Mutating a minibinder against CobU

This site on CobU, a cobalamin biosynthesis protein from Bacillota, posed a problem of mixed chemistry. Acidic side chains lay among hydrophobic ones, along a loop with accessible backbone groups and a neighbouring helical stretch. A binder had to cover the nonpolar surface while leaving the polar groups either paired or in water.

The target sequence, possibly a single domain of the protein, was: MILIFGGAYQGKLEYALSTYKLVEKDVYHCDMESMVINFDKKIIADLEKFVLACVKEGINAKECLEDNLEKLQGKIIIFDDISQGVVPIDKTERAWREMTGRCMTYLGQQADEVIRVFCGIGNKVK

The starting design was a minibinder of 69 residues: SEREKAIRRLRKLLKVLKKNKNLTRSELEQLMMIGKRVKKSYKNAKKDKLFMKLYKKLMKKVEKRIKKL

Folding the sequences together gives this model.
Amino acid sequence: MILIFGGAYQGKLEYALSTYKLVEKDVYHCDMESMVINFDKKIIADLEKFVLACVKEGINAKECLEDNLEKLQGKIIIFDDISQGVVPIDKTERAWREMTGRCMTYLGQQADEVIRVFCGIGNKVK
Amino acid sequence: SEREKAIRRLRKLLKVLKKNKNLTRSELEQLMMIGKRVKKSYKNAKKDKLFMKLYKKLMKKVEKRIKKL
């Protein structure tokens, strides 16, 4: 499993597609409504949206990832690091940032490689 | 209440099934697992007729769609 993270609009998906010679049809974009991941795709993008879908319903996103650890093997996981900046006033947004951080820590521990993308440039941090 | 949260979660899972006609096997299995965690976390689940009706409906619908794949 490869974990790619960074701020919004840093070119994370473009970096992954170029680096691993993949195309848009290889990508599943998580959404804020379904609480599921299409593991038939090589790239799982926008994982923070999956986390938000879970948080909105009081479902533990980290537990969902733990339950599917075997399906995560060999995947490229992309998400925004939403833990930066001013702490939100809204309770749901605070829970979202906390849970995304917990998921990121868990996935980082499970990953073979961890890459931070900043301004389109990837740096291997693991 | 814990009851209201548990029922809301099952109704959301059923809504996801309804809105997404082309879910993969893995996505259907994920919905089933979430449903099982909802049931486990709700201590009075087996005594709650409405909850168990929704839970069984969810499991039957997921299993039926998996069989069609």
């Amino acid at each position: 499993m490869i974990l790619i993270f960074g701020g919004a609009y840093q070119g994370k998906l473009e970096y992954a597609l170029s680096t691993y010679k993949l195309v848009e049809k290889d990508v599943y974009h998580c959404d804020m409504e379904s609480m599921v991941i299409n593991f038939d795709k090589k790239i799982i993008a926008d994982l923070e949206k999956f986390v938000l879908a879970c948080v909105k319903e009081g479902i533990n996103a980290k537990e969902c990832l733990e339950d599917n650890l075997e399906k995560l093997q060999g995947k490229i996981i992309i998400f925004d690091d939403i833990s930066q900046g001013v702490v939100p006033i809204d309770k749901t947004e605070r829970a979202w940032r906390e849970m995304t951080g917990r998921c990121m820590t868990y996935l980082g521990q499970q990953a073979d490689e961890v890459i931070r993308v900043f301004c389109g440039i990837g740096n291997k941090v693991k | 209440s814990e009851r209201e949260k548990a029922i809301r979660r099952l109704r959301k899972l059923l809504k996801v099934l309804k809105k997404n006609k082309n879910l993969t096997r893995s996505e259907l299995e994920q919905l089933m697992m979430i449903g099982k965690r909802v049931k486990k976390s709700y201590k009075n689940a087996k005594k709650d007729k409405l909850f168990m009706k929704l839970y069984k409906k969810l499991m039957k619908k997921v299993e039926k769609r998996i069989k069609k794949l």

All structures and effects on binding here were a model's plausible estimates, and none was measured. A script chose the mutations, and each step was made on the best design so far, called the baseline, and compared with it.

In the starting model, the binder's first helix placed R8, R9 and K12 near target E57, with K12 and V16 reaching the target loop at E33 and S34. On the second helix, binder E27, Q30 and L31 lay along target V36 to F39, and binder I34 rested on target I59 and C64. Binder S26, E29, M33 and R37 faced the target helix bearing E63, D67 and K71.

Step 1. The R9L and E29V substitutions together greatly reduced predicted affinity for the target. Binder R9 had hydrogen bonded to the backbone of target E57 and G58 and lain against G58 and I59, whereas leucine kept only the I59 contact. On the second helix, valine gave up the salt bridge from binder E29 to target K71. The binder also lost the R8 salt bridge to target E57, the K12 hydrogen bond to the target E33 backbone, and the V16 contact with target S34. Removing polar anchors seemed to have loosened the first helix more widely. The starting design remained the baseline.

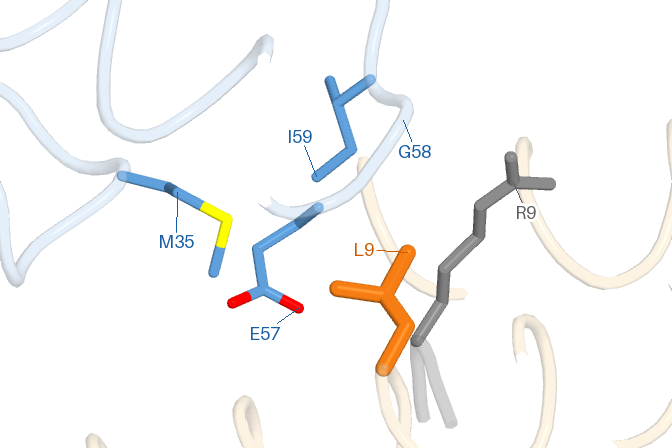
Binder R9L beside target M35, E57, G58 and I59, with the old side chain in gray, the new one in orange and target residues in blue. Dashes in these pictures mark polar contacts in a single prediction; the text goes by what most predictions agree on, which may be fewer bonds.

Step 2. For K12R with S26E, predicted binding was much lower. Binder K12 had bonded to both the side chain and backbone of target E33 while touching M35 and E57, and binder S26 had rested against target K71. The model could not place the variant reliably, so there were no new contacts to read and no way to divide the blame from this step alone. Neither mutation was kept.

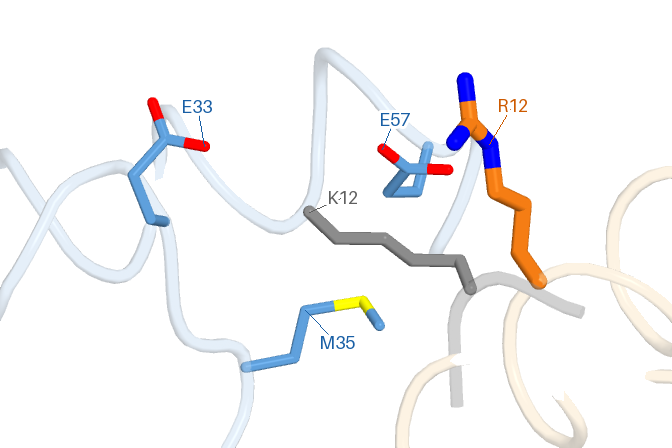
Binder K12R with target E33, M35 and E57.

Step 3. Consider V16K with E27Y, which tended to worsen modelled binding severely. Binder V16 had touched target S34, and binder E27 had stretched along target V36, I37 and N38. No trustworthy arrangement of the complex emerged afterwards. A rigid aromatic ring may have fitted that loop poorly, although the lysine could also have contributed. The baseline stayed as it was.

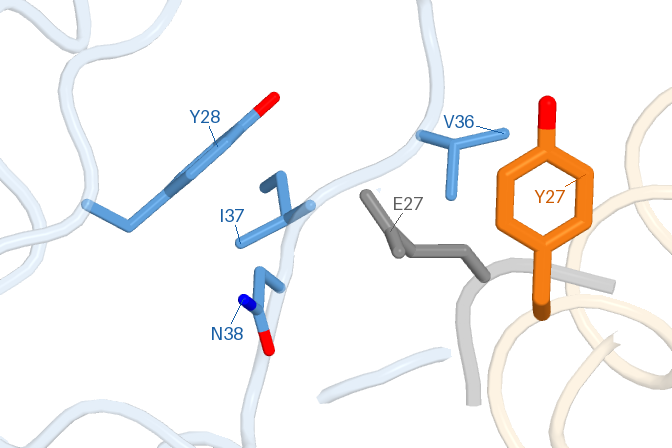
Binder E27Y near target Y28, V36, I37 and N38.

Step 4. When introduced into this binder, V16Y and T24K impaired predicted binding. The tyrosine extended valine's contact with target S34 to M35 and V36 and hydrogen bonded to S34. In the binder's loop, T24 had only grazed target N38 and D40, and lysine now formed a salt bridge with D40. Binder K12 gained a salt bridge to target E57, but R8 lost its own, and R9 lost its bond to the target E57 backbone and its packing against G58. The local gains may have come at the price of shifting the first helix, and the pair was dropped.

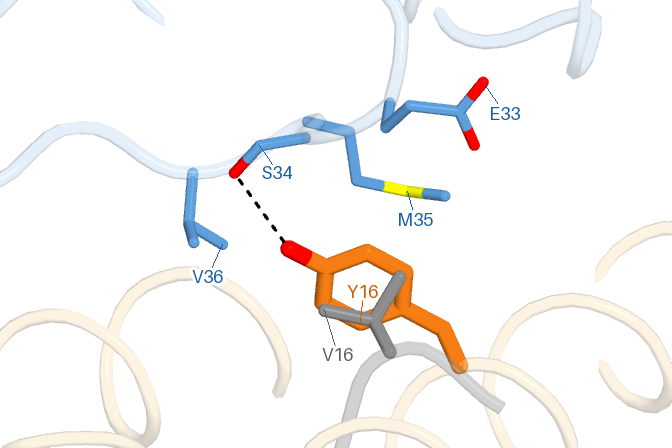
Binder V16Y alongside target E33, S34, M35 and V36.

Step 5. The M33Q and L50E substitutions enhanced predicted affinity. Binder M33 had leaned on target D67, while glutamine hydrogen bonded to target N68. An amide plausibly suited this polar face of the target helix better than a thioether. Binder position 50, on the third helix, had no lasting target contact as either leucine or glutamate, but an indirect effect through charge or folding could not be excluded. Both mutations were carried forward as the new baseline.

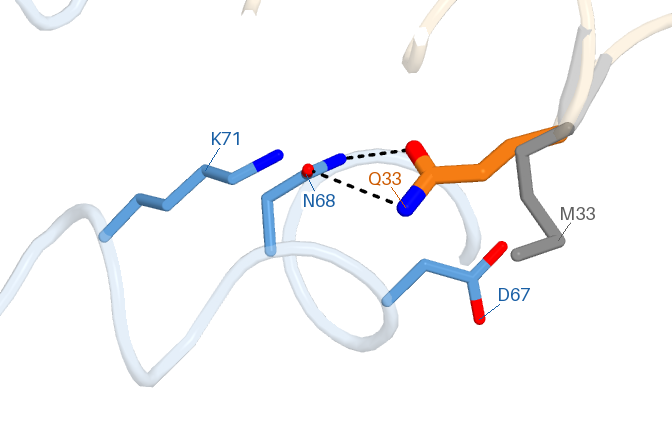
Binder M33Q facing target D67, N68 and K71.

Step 6. For V16P with Q33I, predicted binding was about steady. Proline lost the contact of binder V16 with target S34, and isoleucine exchanged the hydrogen bond to target N68 for packing against D67. Binder K12 also lost its bond to the target E33 backbone. In return, binder T24 met target D40, binder Q30 met target N68, and binder I34 met target M35. These changes may have cancelled, which suggested that the hydrogen bond from binder Q33 was replaceable. The baseline was retained.

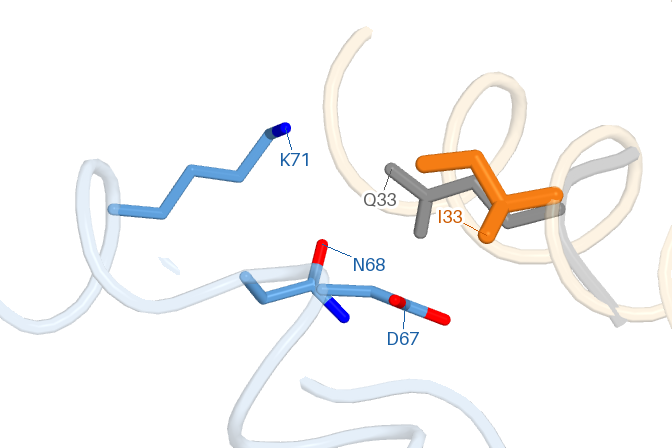
Binder Q33I with target D67, N68 and K71.

Step 7. Consider K12R alone, which tended to leave computed binding about where it was. Arginine preserved the salt bridge and backbone hydrogen bond to target E33 and the contact with E57, losing only the one with M35. Either long cationic side chain appeared to serve between these glutamates. This cast suspicion on S26E in step 2, although that pair had been tested on the earlier baseline. Lysine stayed in place.

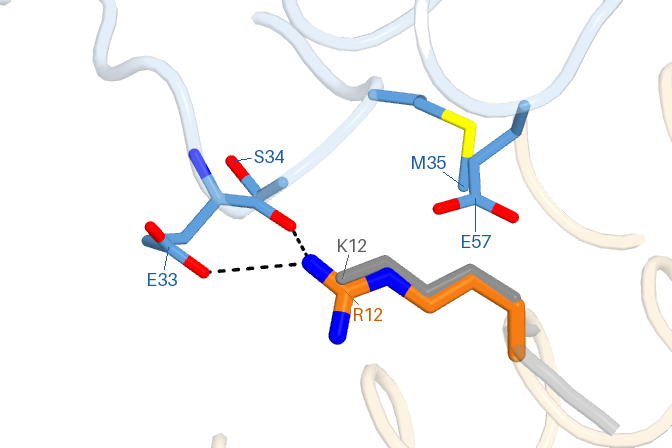
Binder K12R among target E33, S34, M35 and E57.

Step 8. When introduced by itself, T24R impaired predicted binding. Where threonine had only brushed target N38 and D40, arginine lay against D40 and paired with its charge. Meanwhile, binder R8 lost its salt bridge to target E57 and binder E27 lost contact with target I37. As in step 4, a cation reaching for target D40 came with losses elsewhere, perhaps because it pulled the binder out of position. The mutation was set aside.

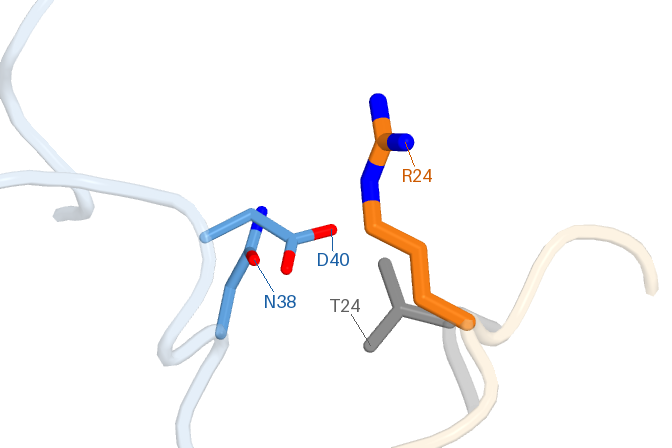
Binder T24R next to target N38 and D40.

Step 9. The R9K substitution was roughly neutral with respect to predicted affinity. Binder R9 had hydrogen bonded to the backbone of target E57 and G58. Lysine lost the E57 bond but still bonded to and rested against G58. A flexible, positively charged donor seemed sufficient for this stretch of backbone. With nothing gained, the baseline kept arginine.

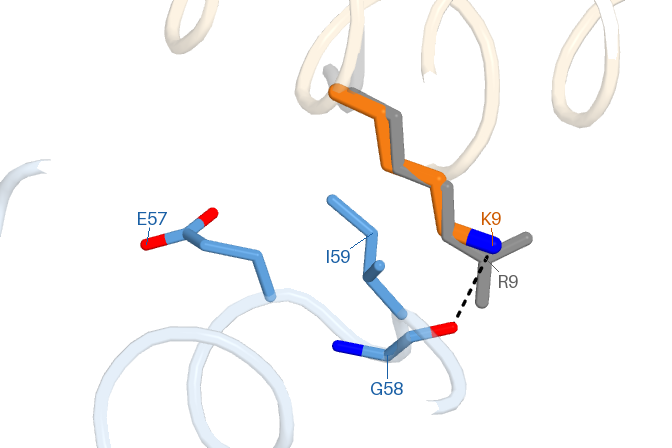
Binder R9K beside target E57, G58 and I59.

Step 10. For I34L, predicted binding was lower. Binder I34 had touched both target I59 and C64, while leucine reached only I59. A new hydrogen bond from binder R8 to the backbone of target K56 did not make up the difference. Since the two side chains are isomers, the position of the branch probably mattered on this small hydrophobic patch. Isoleucine was retained.

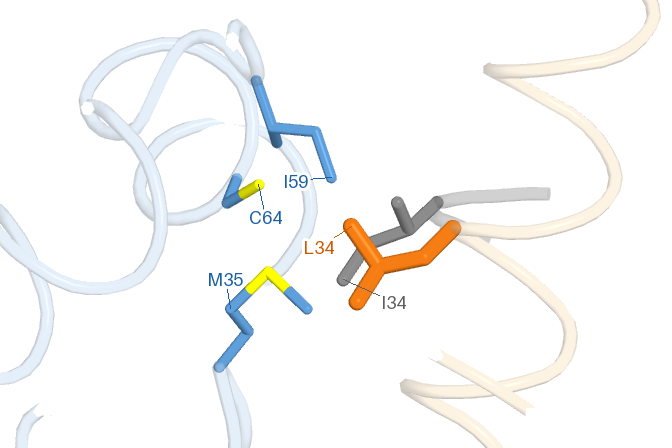
Binder I34L with target M35, I59 and C64.

Step 11. Consider L23W with S26W, which tended to worsen predicted binding sharply. Binder L23, in the loop, had made only glancing contact with target V36, and in this baseline binder S26 sat against target F39 and K71. The variant had no dependable docked position. An indole in the space of a serine might have crowded the interface, but neither tryptophan was tested alone. Both were discarded.

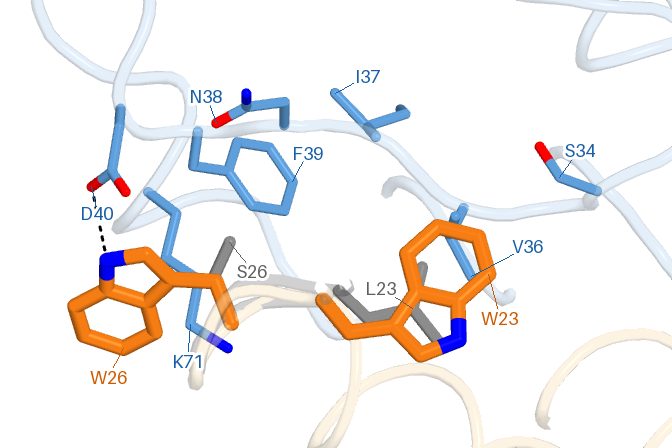
Binder S26W and L23W near target S34, V36, I37, N38, F39, D40 and K71.

Step 12. When introduced into the baseline, E27F severely impaired modelled binding. Glutamate had followed target V36, I37 and N38, whereas with phenylalanine the placement of the binder became uncertain. This single mutation echoed the tyrosine of step 3 and suggested that an aromatic ring did not suit the position, despite its hydrophobic neighbours on the target. The baseline was unchanged.

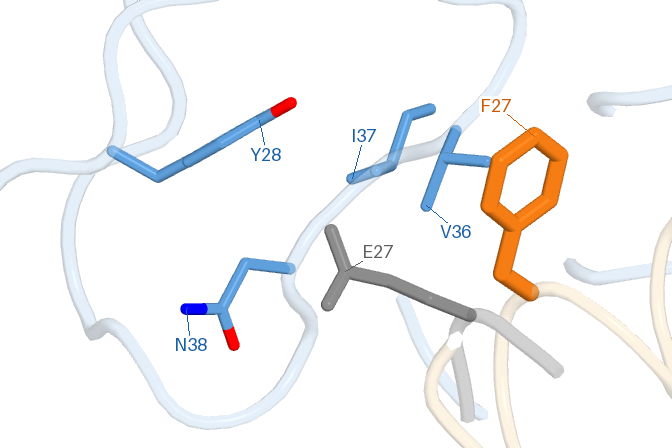
Binder E27F alongside target Y28, V36, I37 and N38.

Step 13. The R8K and Q30S substitutions greatly reduced predicted affinity. Binder R8 had paired with target E57, and binder Q30 had lain against target V36, I37 and F39 while hydrogen bonding to the I37 backbone. The model found no convincing complex for the variant. Lysine conserved the charge, while serine was probably too short to replace glutamine, making Q30S the likelier but unproven cause. Neither was adopted.

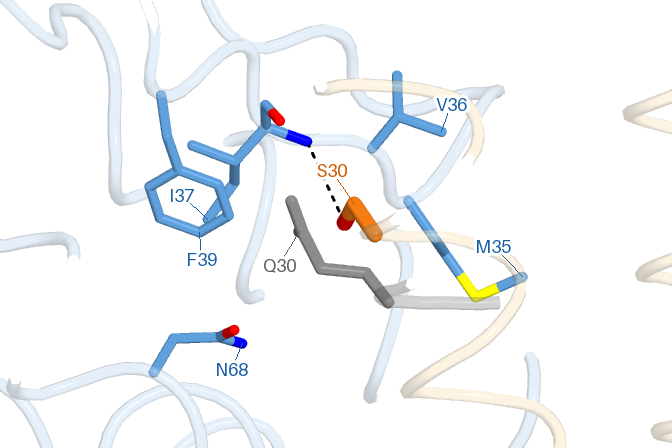
Binder Q30S among target M35, V36, I37, F39 and N68.

Step 14. For I34E, predicted binding was far lower. The contacts of binder I34 with target I59 and C64 gave way to a model too uncertain to interpret. Glutamate would presumably have had to shed water to sit on that nonpolar patch, a larger penalty than the change of shape with leucine. The baseline again kept isoleucine.

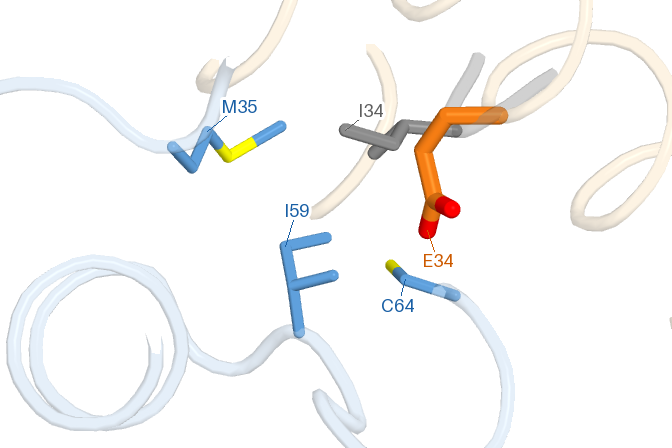
Binder I34E with target M35, I59 and C64.

Step 15. Consider Q30R with I34T, which tended to worsen computed binding drastically. Arginine replaced the amide that had bonded to the target I37 backbone beside V36 and F39. Threonine kept isoleucine's branching but offered target I59 and C64 a smaller, more polar surface. Either change could have been damaging, and without a reliable bound structure the contacts could not decide between them. The pair was rejected.

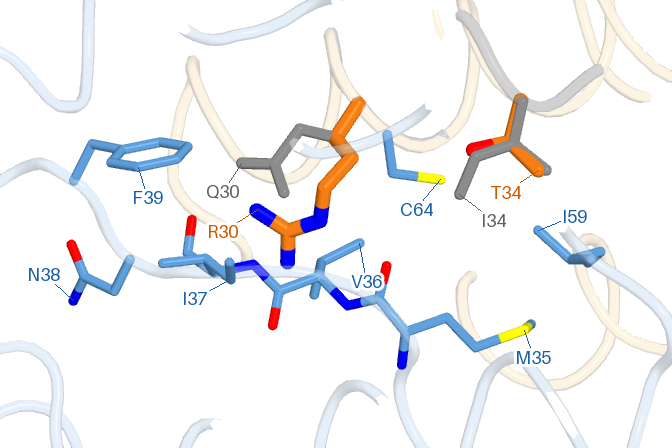
Binder Q30R and I34T, laid onto the earlier design's pose, with target M35, V36, I37, N38, F39, I59 and C64.

Step 16. When introduced together, E27A and Q33W greatly impaired predicted binding. Alanine removed most of the side chain that had covered target V36, I37 and N38, and tryptophan replaced the amide bonded to target N68. The binder could no longer be positioned with confidence. Lost packing, added bulk or both might have been responsible, and the baseline stood.

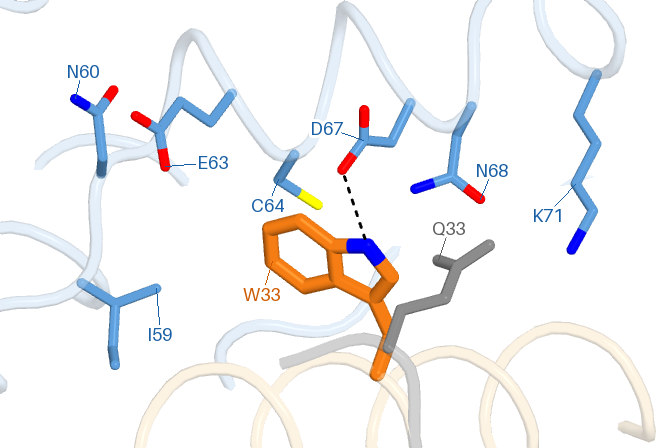
Binder Q33W near target I59, N60, E63, C64, D67, N68 and K71.

Step 17. The Q30W substitution strongly reduced predicted affinity. Binder Q30 had combined a fit against target V36, I37 and F39 with a backbone hydrogen bond, and tryptophan yielded no credible binding geometry. Taken with the paired serine and arginine mutations, this suggested that the position needed both the length and the amide of glutamine, which was kept.

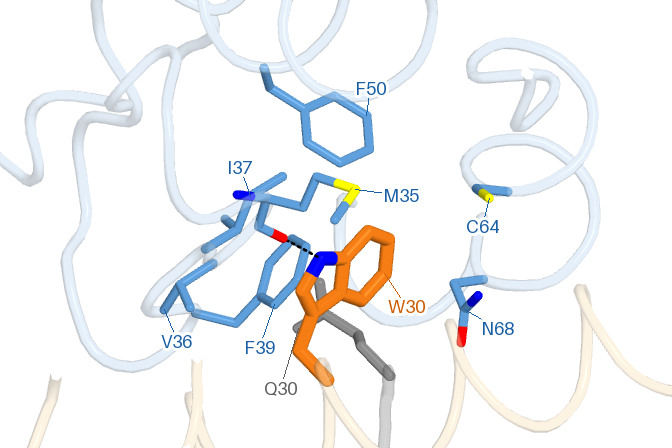
Binder Q30W among target M35, V36, I37, F39, F50, C64 and N68.

Step 18. For R9L alone, predicted binding was lower. Leucine touched target I59 but could not replace arginine's hydrogen bonds to the backbone of target E57 and G58. As in step 1, binder K12 lost its bond to the target E33 backbone and binder V16 left target S34. Here binder I34 also lost target C64. A donor at position 9 therefore seemed to help seat the binder. The steeper fall in step 1 hinted at an added cost from E29V, though the baselines differed. Leucine was not kept.

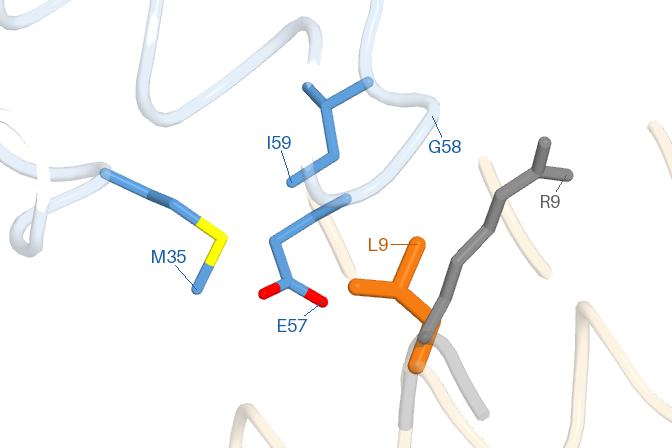
Binder R9L beside target M35, E57, G58 and I59.

Step 19. Consider E27Q, which tended to improve predicted binding. Glutamine kept glutamate's contacts with target V36, I37 and N38, and neighbouring binder S26 gained a hydrogen bond to the backbone of target F39. Unlike the aromatic residues and alanine, it preserved the side chain's shape, and removing a negative charge plausibly eased the approach to a loop carrying target D40. This variant became the baseline.

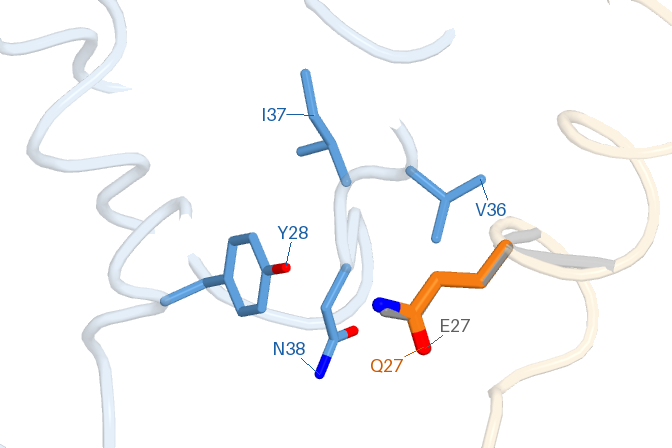
Binder E27Q alongside target Y28, V36, I37 and N38.

The best design overall carried E27Q, M33Q and L50E. It was predicted to bind far better than the start, with a confidently modelled interface, and its sequence was: SEREKAIRRLRKLLKVLKKNKNLTRSQLEQLMQIGKRVKKSYKNAKKDKEFMKLYKKLMKKVEKRIKKL

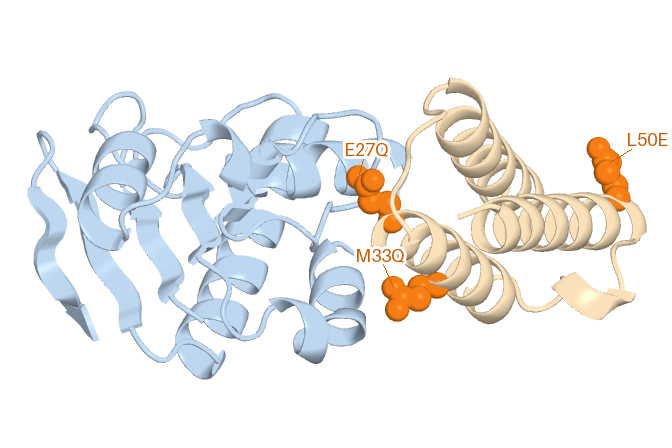
The whole final complex, with the target in pale blue, the binder in pale orange and the side chains that differ from the start as orange spheres.

Taken together, the predictions favored a second helix closely fitted to the target loop from V36 to F39 and to the patch at target I59 and C64. They preferred glutamine at binder positions 27 and 30 and isoleucine at 34, where even leucine fell short. Small S26 added a bond to the target backbone, binder L31 covered target V36, and binder E29 and R37 paired with charges on the target helix, although none of these was mutated alone. Glutamine at binder position 33 was favored in company with L50E, and isoleucine there was tolerated in company with V16P. On the first helix, positions 9 and 12 were well served by either arginine or lysine, donating hydrogen bonds to the target backbone near its glutamates.

The predictions disfavored aromatic rings at binder positions 27 and 30, a negative charge at 34 and leucine at 9. Less certainly, they disfavored bulk or a negative charge at 26 and the loss of glutamate at 29. They also argued against a cation at binder position 24, where a new salt bridge to target D40 came with the loss of established contacts elsewhere.